Substitutions in an antibody Fv against sulfurtransferase TusA

The target is sulfurtransferase TusA: MEREIGKPDLEFDARGMKCPMPVIKARKYLDQLKTGQILLILADDPGAKKDFPAFCSQTGHELIASQEENGVFKFYIRKR

The starting Fv, with its heavy (H:) and light (L:) chains each numbered sequentially: VH: QVQLQQSGPRLVRPSQTLSLTCAISGDSITNYIYGWSWIRQSPSRGLEWLGRTFYVVSWKNDYAVSVKSRITVNPDTSRNQFTLQLNSVTPEDTALYYCARERYSDEPPNSVTADYWGQGTLVTVSS VL: QSALTQPASVSGSPGQSITISCTGTSSDVGRFNNVNWYQQHPDKAPKVLLYENSKRASGVSSRFSGSKSGNTASLTISGLQAEDQADYHCSSYPDVSVTVFGGGTKLTVL

All structures and outcomes here are model predictions, and none comes from experiment.

Trial 1 makes H:I33V, H:Y55L and H:S105T, and scores about level with the starting design, which remains the baseline. The shorter valine gives up packing on target K28 and only grazes I24, while leucine loses the hydrogen bond to target Q58. A new backbone hydrogen bond between L:D95 and target K18 may compensate.

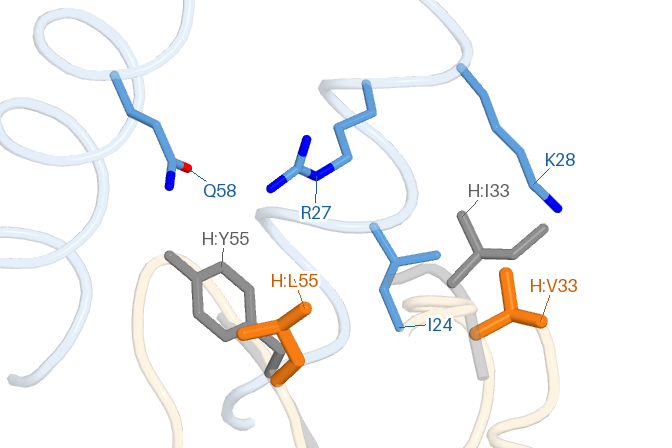
H:I33V and H:Y55L near target I24, R27, K28 and Q58, with old side chains gray, new ones orange and target residues blue. Throughout, dashed lines are the polar contacts of just the one model drawn; a bond that most other predictions lack is treated as absent in the text.

Trial 2, with H:F54M, H:Y104D and H:S111M, is a poorer predicted binder. In the baseline both aromatic rings rest on target P20, and H:Y104 also covers M21 and I24. The variant cannot be placed reliably, but aspartate probably suits this nonpolar patch badly.

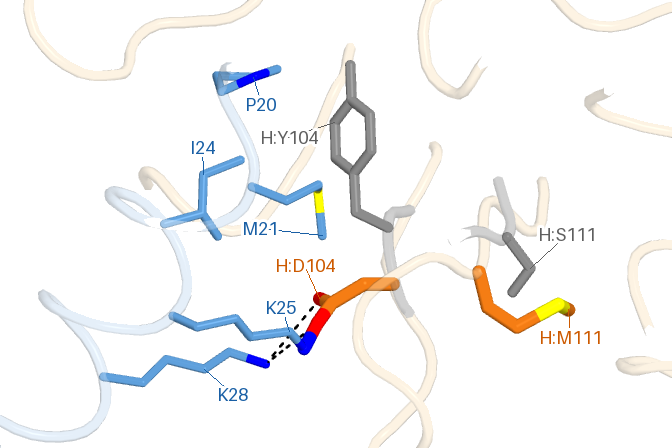
H:Y104D and H:S111M near target P20, M21 and I24.

Trial 3 combines H:I33Y, H:V57F and H:D106Y and is computed to be strongly unfavorable. Its binding geometry is uncertain. Phenylalanine may be too bulky where H:V57 meets target A54 and F55, and tyrosine cannot reproduce the salt bridge from H:D106 to target K28.

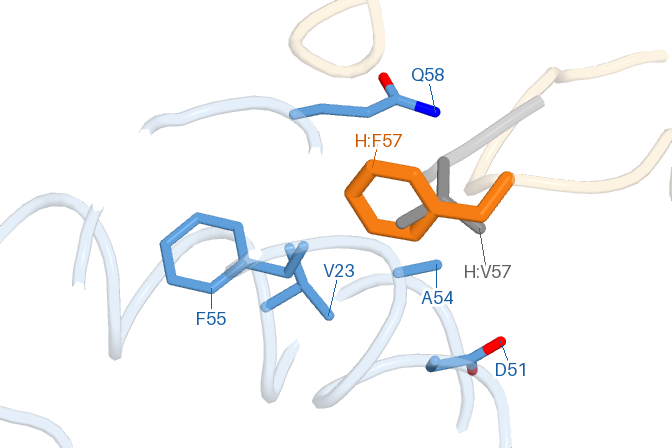
H:V57F near target D51, A54, F55 and Q58.

In trial 4, H:Y32H, H:Y55F, H:D106K and H:N110H are predicted to destabilize the complex greatly. No dependable pose emerges. Lysine at H:106 may be repelled by target K25 and K28, and histidine may not preserve the hydrogen bond from H:N110 to the target G16 backbone.

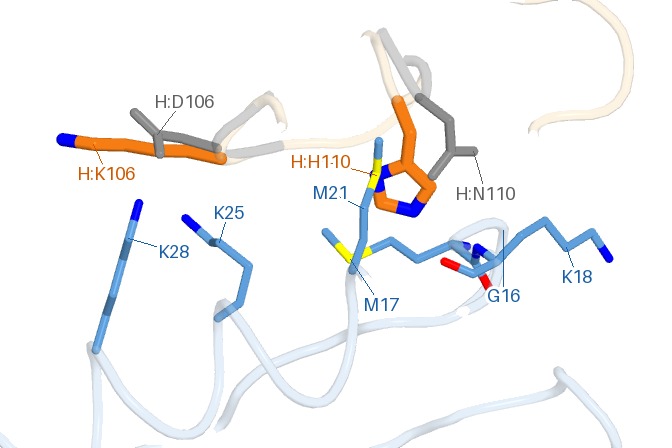
H:N110H and H:D106K laid onto the baseline pose, near target G16, M21, K25 and K28.

Trial 5 introduces H:I33R, H:Y104E, H:S105T and H:S111R, and is far inferior by the score. The new contacts are unresolved. Both H:I33 and H:Y104 lie against target I24 in the baseline, so surrounding that hydrocarbon side chain with charges is a plausible cost.

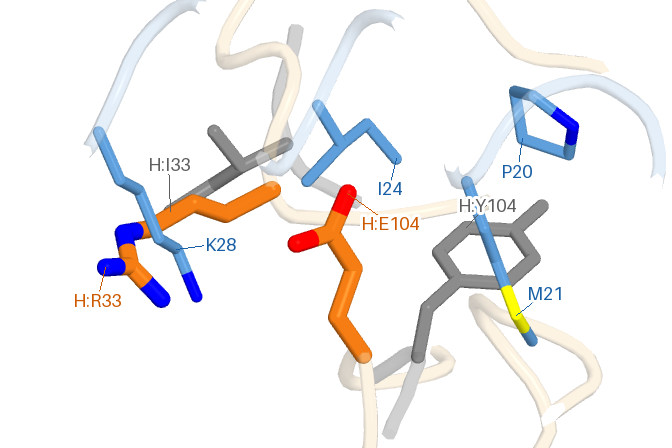
H:Y104E and H:I33R laid onto the baseline pose, near target P20, M21, I24 and K28.

Trial 6, carrying H:Y32R, H:K60N, H:P108L and H:N110S, is expected to be a much weaker binder. It removes the lysine that pairs with target D51 and puts arginine where tyrosine leans on target R27. Either could hurt, as could altering the loop beside target G16 and M17, but without a settled pose the cause stays open.

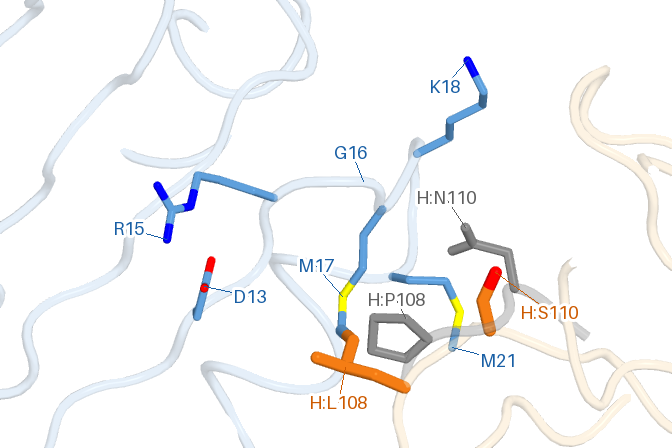
H:N110S and H:P108L near target G16, M17, K18 and M21.

Trial 7 makes H:I33L, H:F54Y and L:G30S, leaving the score essentially unchanged, and is not carried forward. Tyrosine keeps a ring on target P20, leucine only brushes I24 and K28, and L:30 stays off the target. New packing on target I24, C19 and K18 may offset losses that include the H:D106 salt bridge.

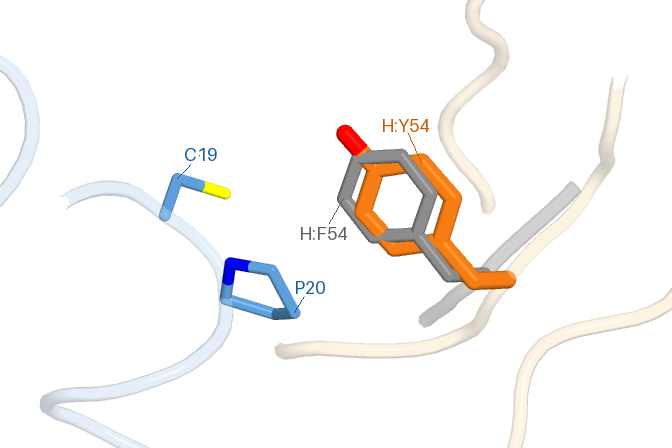
H:F54Y beside target C19 and P20.

Trial 8 pairs H:K60G with H:N110V and gives a far poorer predicted binder. Glycine cannot form the salt bridge to target D51, and valine's side chain cannot hydrogen-bond to G16. The pose is unreliable, but together with trial 6 this suggests that at least one original side chain matters.

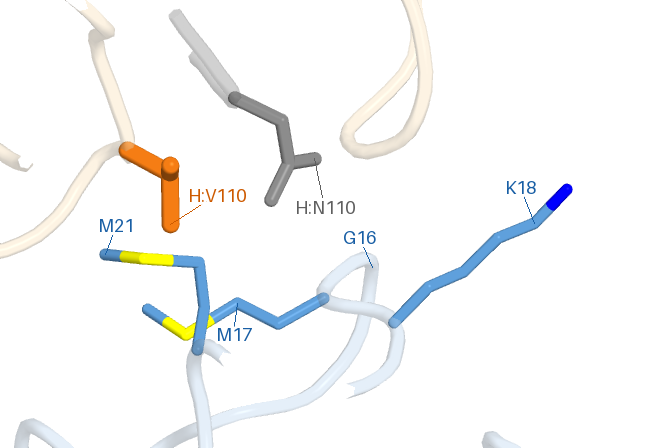
H:N110V near target G16, M17, K18 and M21.

In trial 9, H:I33V, H:F54V, H:V56M and H:Y104I are computed to be highly unfavorable. Three of the replaced residues surround target P20 in the baseline, whereas the variant has no clear placement. All the replacements are nonpolar, so the patch seems to need shape as well as hydrophobicity.

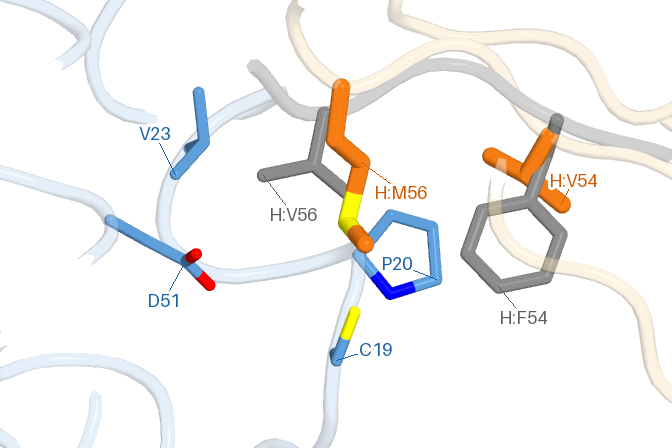
H:V56M and H:F54V laid onto the baseline pose, near target C19, P20, V23 and D51.

Trial 10 brings H:Y34R, H:S58G, L:N34D and L:S97T, and is predicted to destabilize the complex severely. None of the original residues touches the target consistently and the new pose is uncertain, so contacts do not explain this. The added charges might disturb the binding loops.

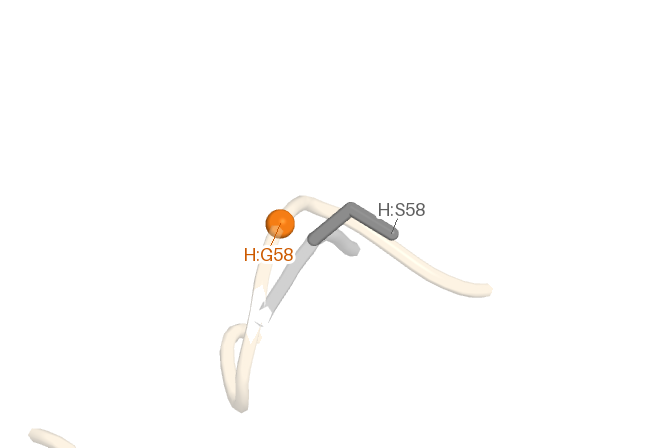
H:S58G, with no target residue near enough to draw.

Trial 11, with H:I33L, H:V57T, H:E107S and H:N110D, is inferior by the score. Its interface cannot be read with confidence. One suspect is aspartate at H:110, which lacks the amide that donates a hydrogen bond to the target G16 backbone.

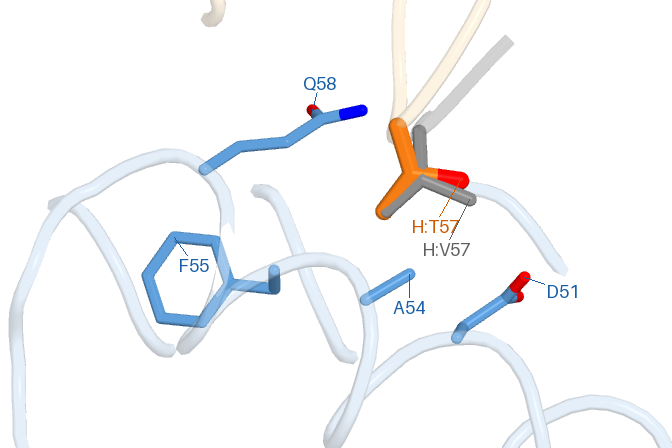
H:V57T near target D51, A54, F55 and Q58.

Trial 12 makes H:E107S and H:P109S, is expected to be a stronger binder, and becomes the baseline. The glutamate only skims target K25 and the proline makes no lasting contact, whereas both serines form backbone hydrogen bonds to K25. Removing proline may let the loop settle around that lysine, though neither substitution is isolated. H:D106 gains a backbone hydrogen bond to target K28, while the bonds from H:Y55 to Q58 and H:V56 to R27 disappear.

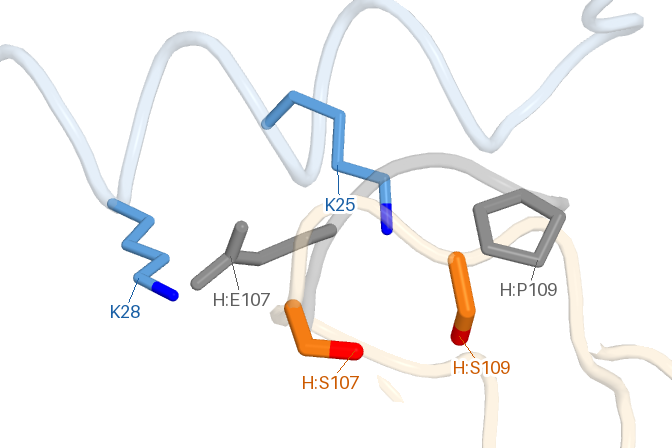
H:E107S and H:P109S near target K25 and K28, with the old binder laid onto the new pose.

Trial 13 combines H:F54Y, L:F32Y, L:Y93T and L:V96P, giving a poorer predicted binder. The pose shifts. Proline picks up target K18 and M21, but L:93 leaves M21, H:54 loses C19, and packing on I24, D51 and Q58 thins. These losses apparently outweigh the gain.

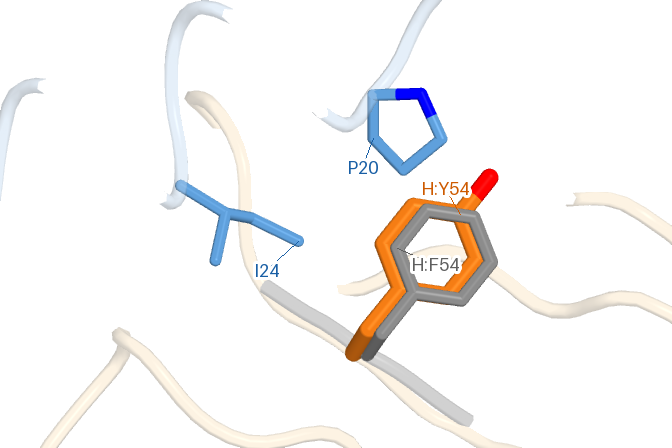
H:F54Y near target P20 and I24, with the old binder laid onto the new pose.

In trial 14, H:Y104H and L:Y93W are computed to be very unfavorable. Both tyrosines touch target M21 in the baseline, and the variant has no trustworthy pose. The smaller, more polar histidine may cover target P20, M21 and I24 poorly, or tryptophan may crowd the site.

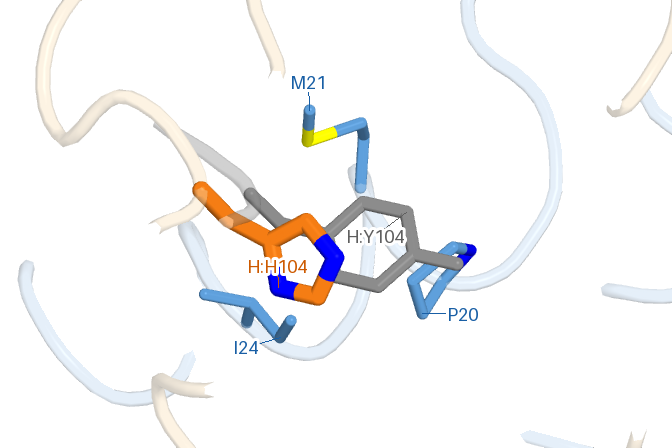
H:Y104H near target P20, M21 and I24.

Trial 15, carrying H:V57T, H:S107T and L:F32L, is expected to be a weaker binder. The threonines keep the backbone hydrogen bonds to target Q58 and K25, but H:57 stops packing against Q58, and leucine loses the ring's glancing contact with R15, G16 and M17. The H:D106 backbone bond to target K28 and the L:S97 contact with K18 also go, so small losses may be adding up.

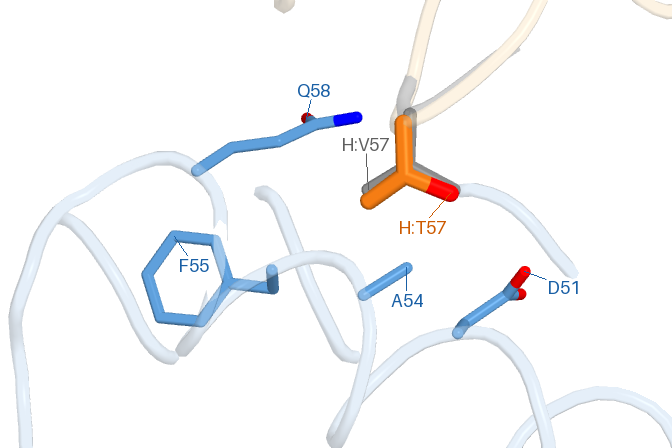
H:V57T beside target D51, A54, F55 and Q58.

Trial 16 makes H:V57T, H:E102D, L:S97T and L:V98I, which are predicted to stabilize the complex and join the baseline. Threonine, shaped much like valine, keeps the packing at H:57 and adds a hydrogen bond to target D51. L:T97 stays on target K18, now joined by L:D95, while H:102 and L:98 remain out of steady contact. H:N110 gains packing on target M21 as L:Y93 loses it. The D51 bond plausibly helps, but trials 11 and 15 share H:V57T, so any benefit seems to depend on the accompanying substitutions.

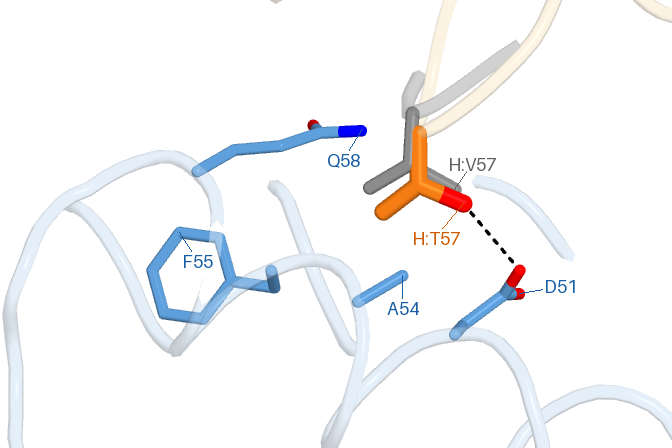
H:V57T with target D51, A54, F55 and Q58.

Trial 17 introduces H:I33L, H:Y34S and L:Y93G, is superior by the score, and becomes the baseline. Leucine turns a marginal contact with target I24 into packing, although it does not do so in trial 7. Neither removed tyrosine has a steady target contact, and losing their bulk may let the loops adjust. The gain comes despite losing the salt bridge from H:D106 to target K28.

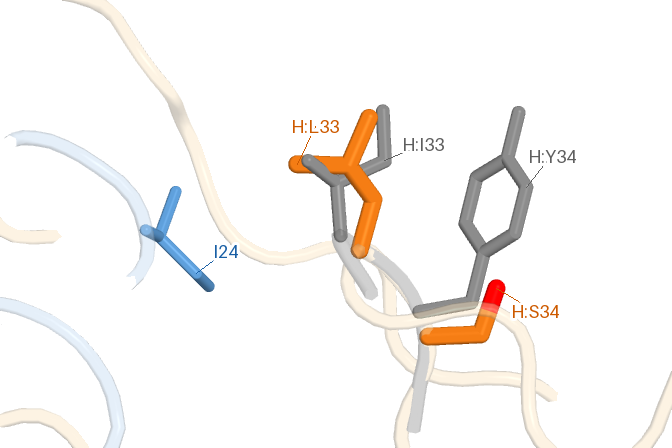
H:I33L and H:Y34S near target I24.

Trial 18, with H:L33M, H:S105G, H:S107D and H:P108N, is computed to be about neutral, and the baseline stands. Methionine reaches target K28 as well as I24, aspartate keeps the backbone bond to K25, and H:105 and H:108 remain peripheral. The K28 salt bridge returns and H:S109 meets target M17 and M21, so contacts alone do not explain the lack of gain.

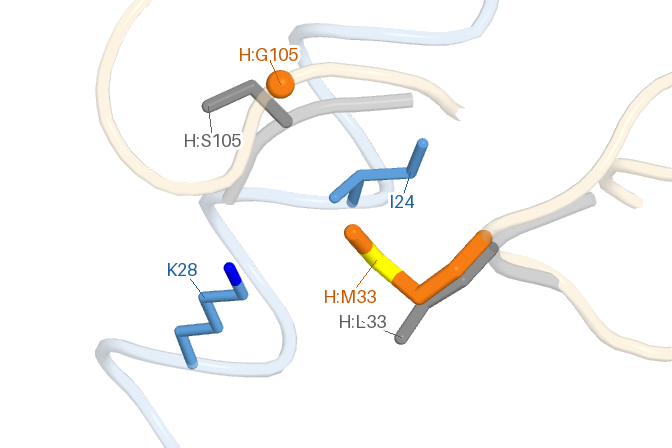
H:L33M and H:S105G near target I24 and K28.

The best design comes from trial 17 and is a far better predicted binder than the start, with a confidently modelled interface. It carries H:I33L, H:Y34S, H:V57T, H:E102D, H:E107S, H:P109S, L:Y93G, L:S97T and L:V98I.

Its sequence is: VH: QVQLQQSGPRLVRPSQTLSLTCAISGDSITNYLSGWSWIRQSPSRGLEWLGRTFYVTSWKNDYAVSVKSRITVNPDTSRNQFTLQLNSVTPEDTALYYCARDRYSDSPSNSVTADYWGQGTLVTVSS VL: QSALTQPASVSGSPGQSITISCTGTSSDVGRFNNVNWYQQHPDKAPKVLLYENSKRASGVSSRFSGSKSGNTASLTISGLQAEDQADYHCSSGPDVTITVFGGGTKLTVL

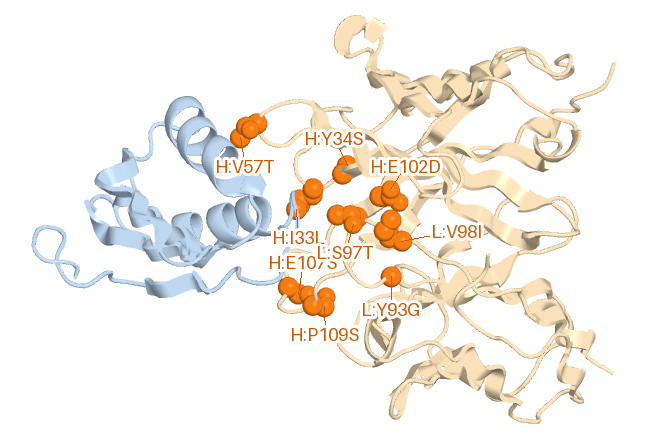
The final complex, with the target pale blue, the binder pale orange and side chains that differ from the start as orange spheres.

The predictions favor closely fitted nonpolar cover over target C19, P20, M21, V23 and I24: aromatic rings at H:32, H:54 and H:104, valine at H:56 and L:96, and leucine at H:33. Around it they favor lysine at H:60 and a compact residue such as threonine at H:57 for target D51, with L:D95 and L:T97 against K18. Target K25 and K28 are held through backbone hydrogen bonds by serines at H:107 and H:109 and by H:D106, whose salt bridge appears dispensable.

They disfavor charged or smaller replacements for H:Y104, bulk at H:57, positive charge facing target K25, R27 and K28, and replacing H:K60 or H:N110. Every trial changes several residues at once, so each of these preferences is an inference from combinations.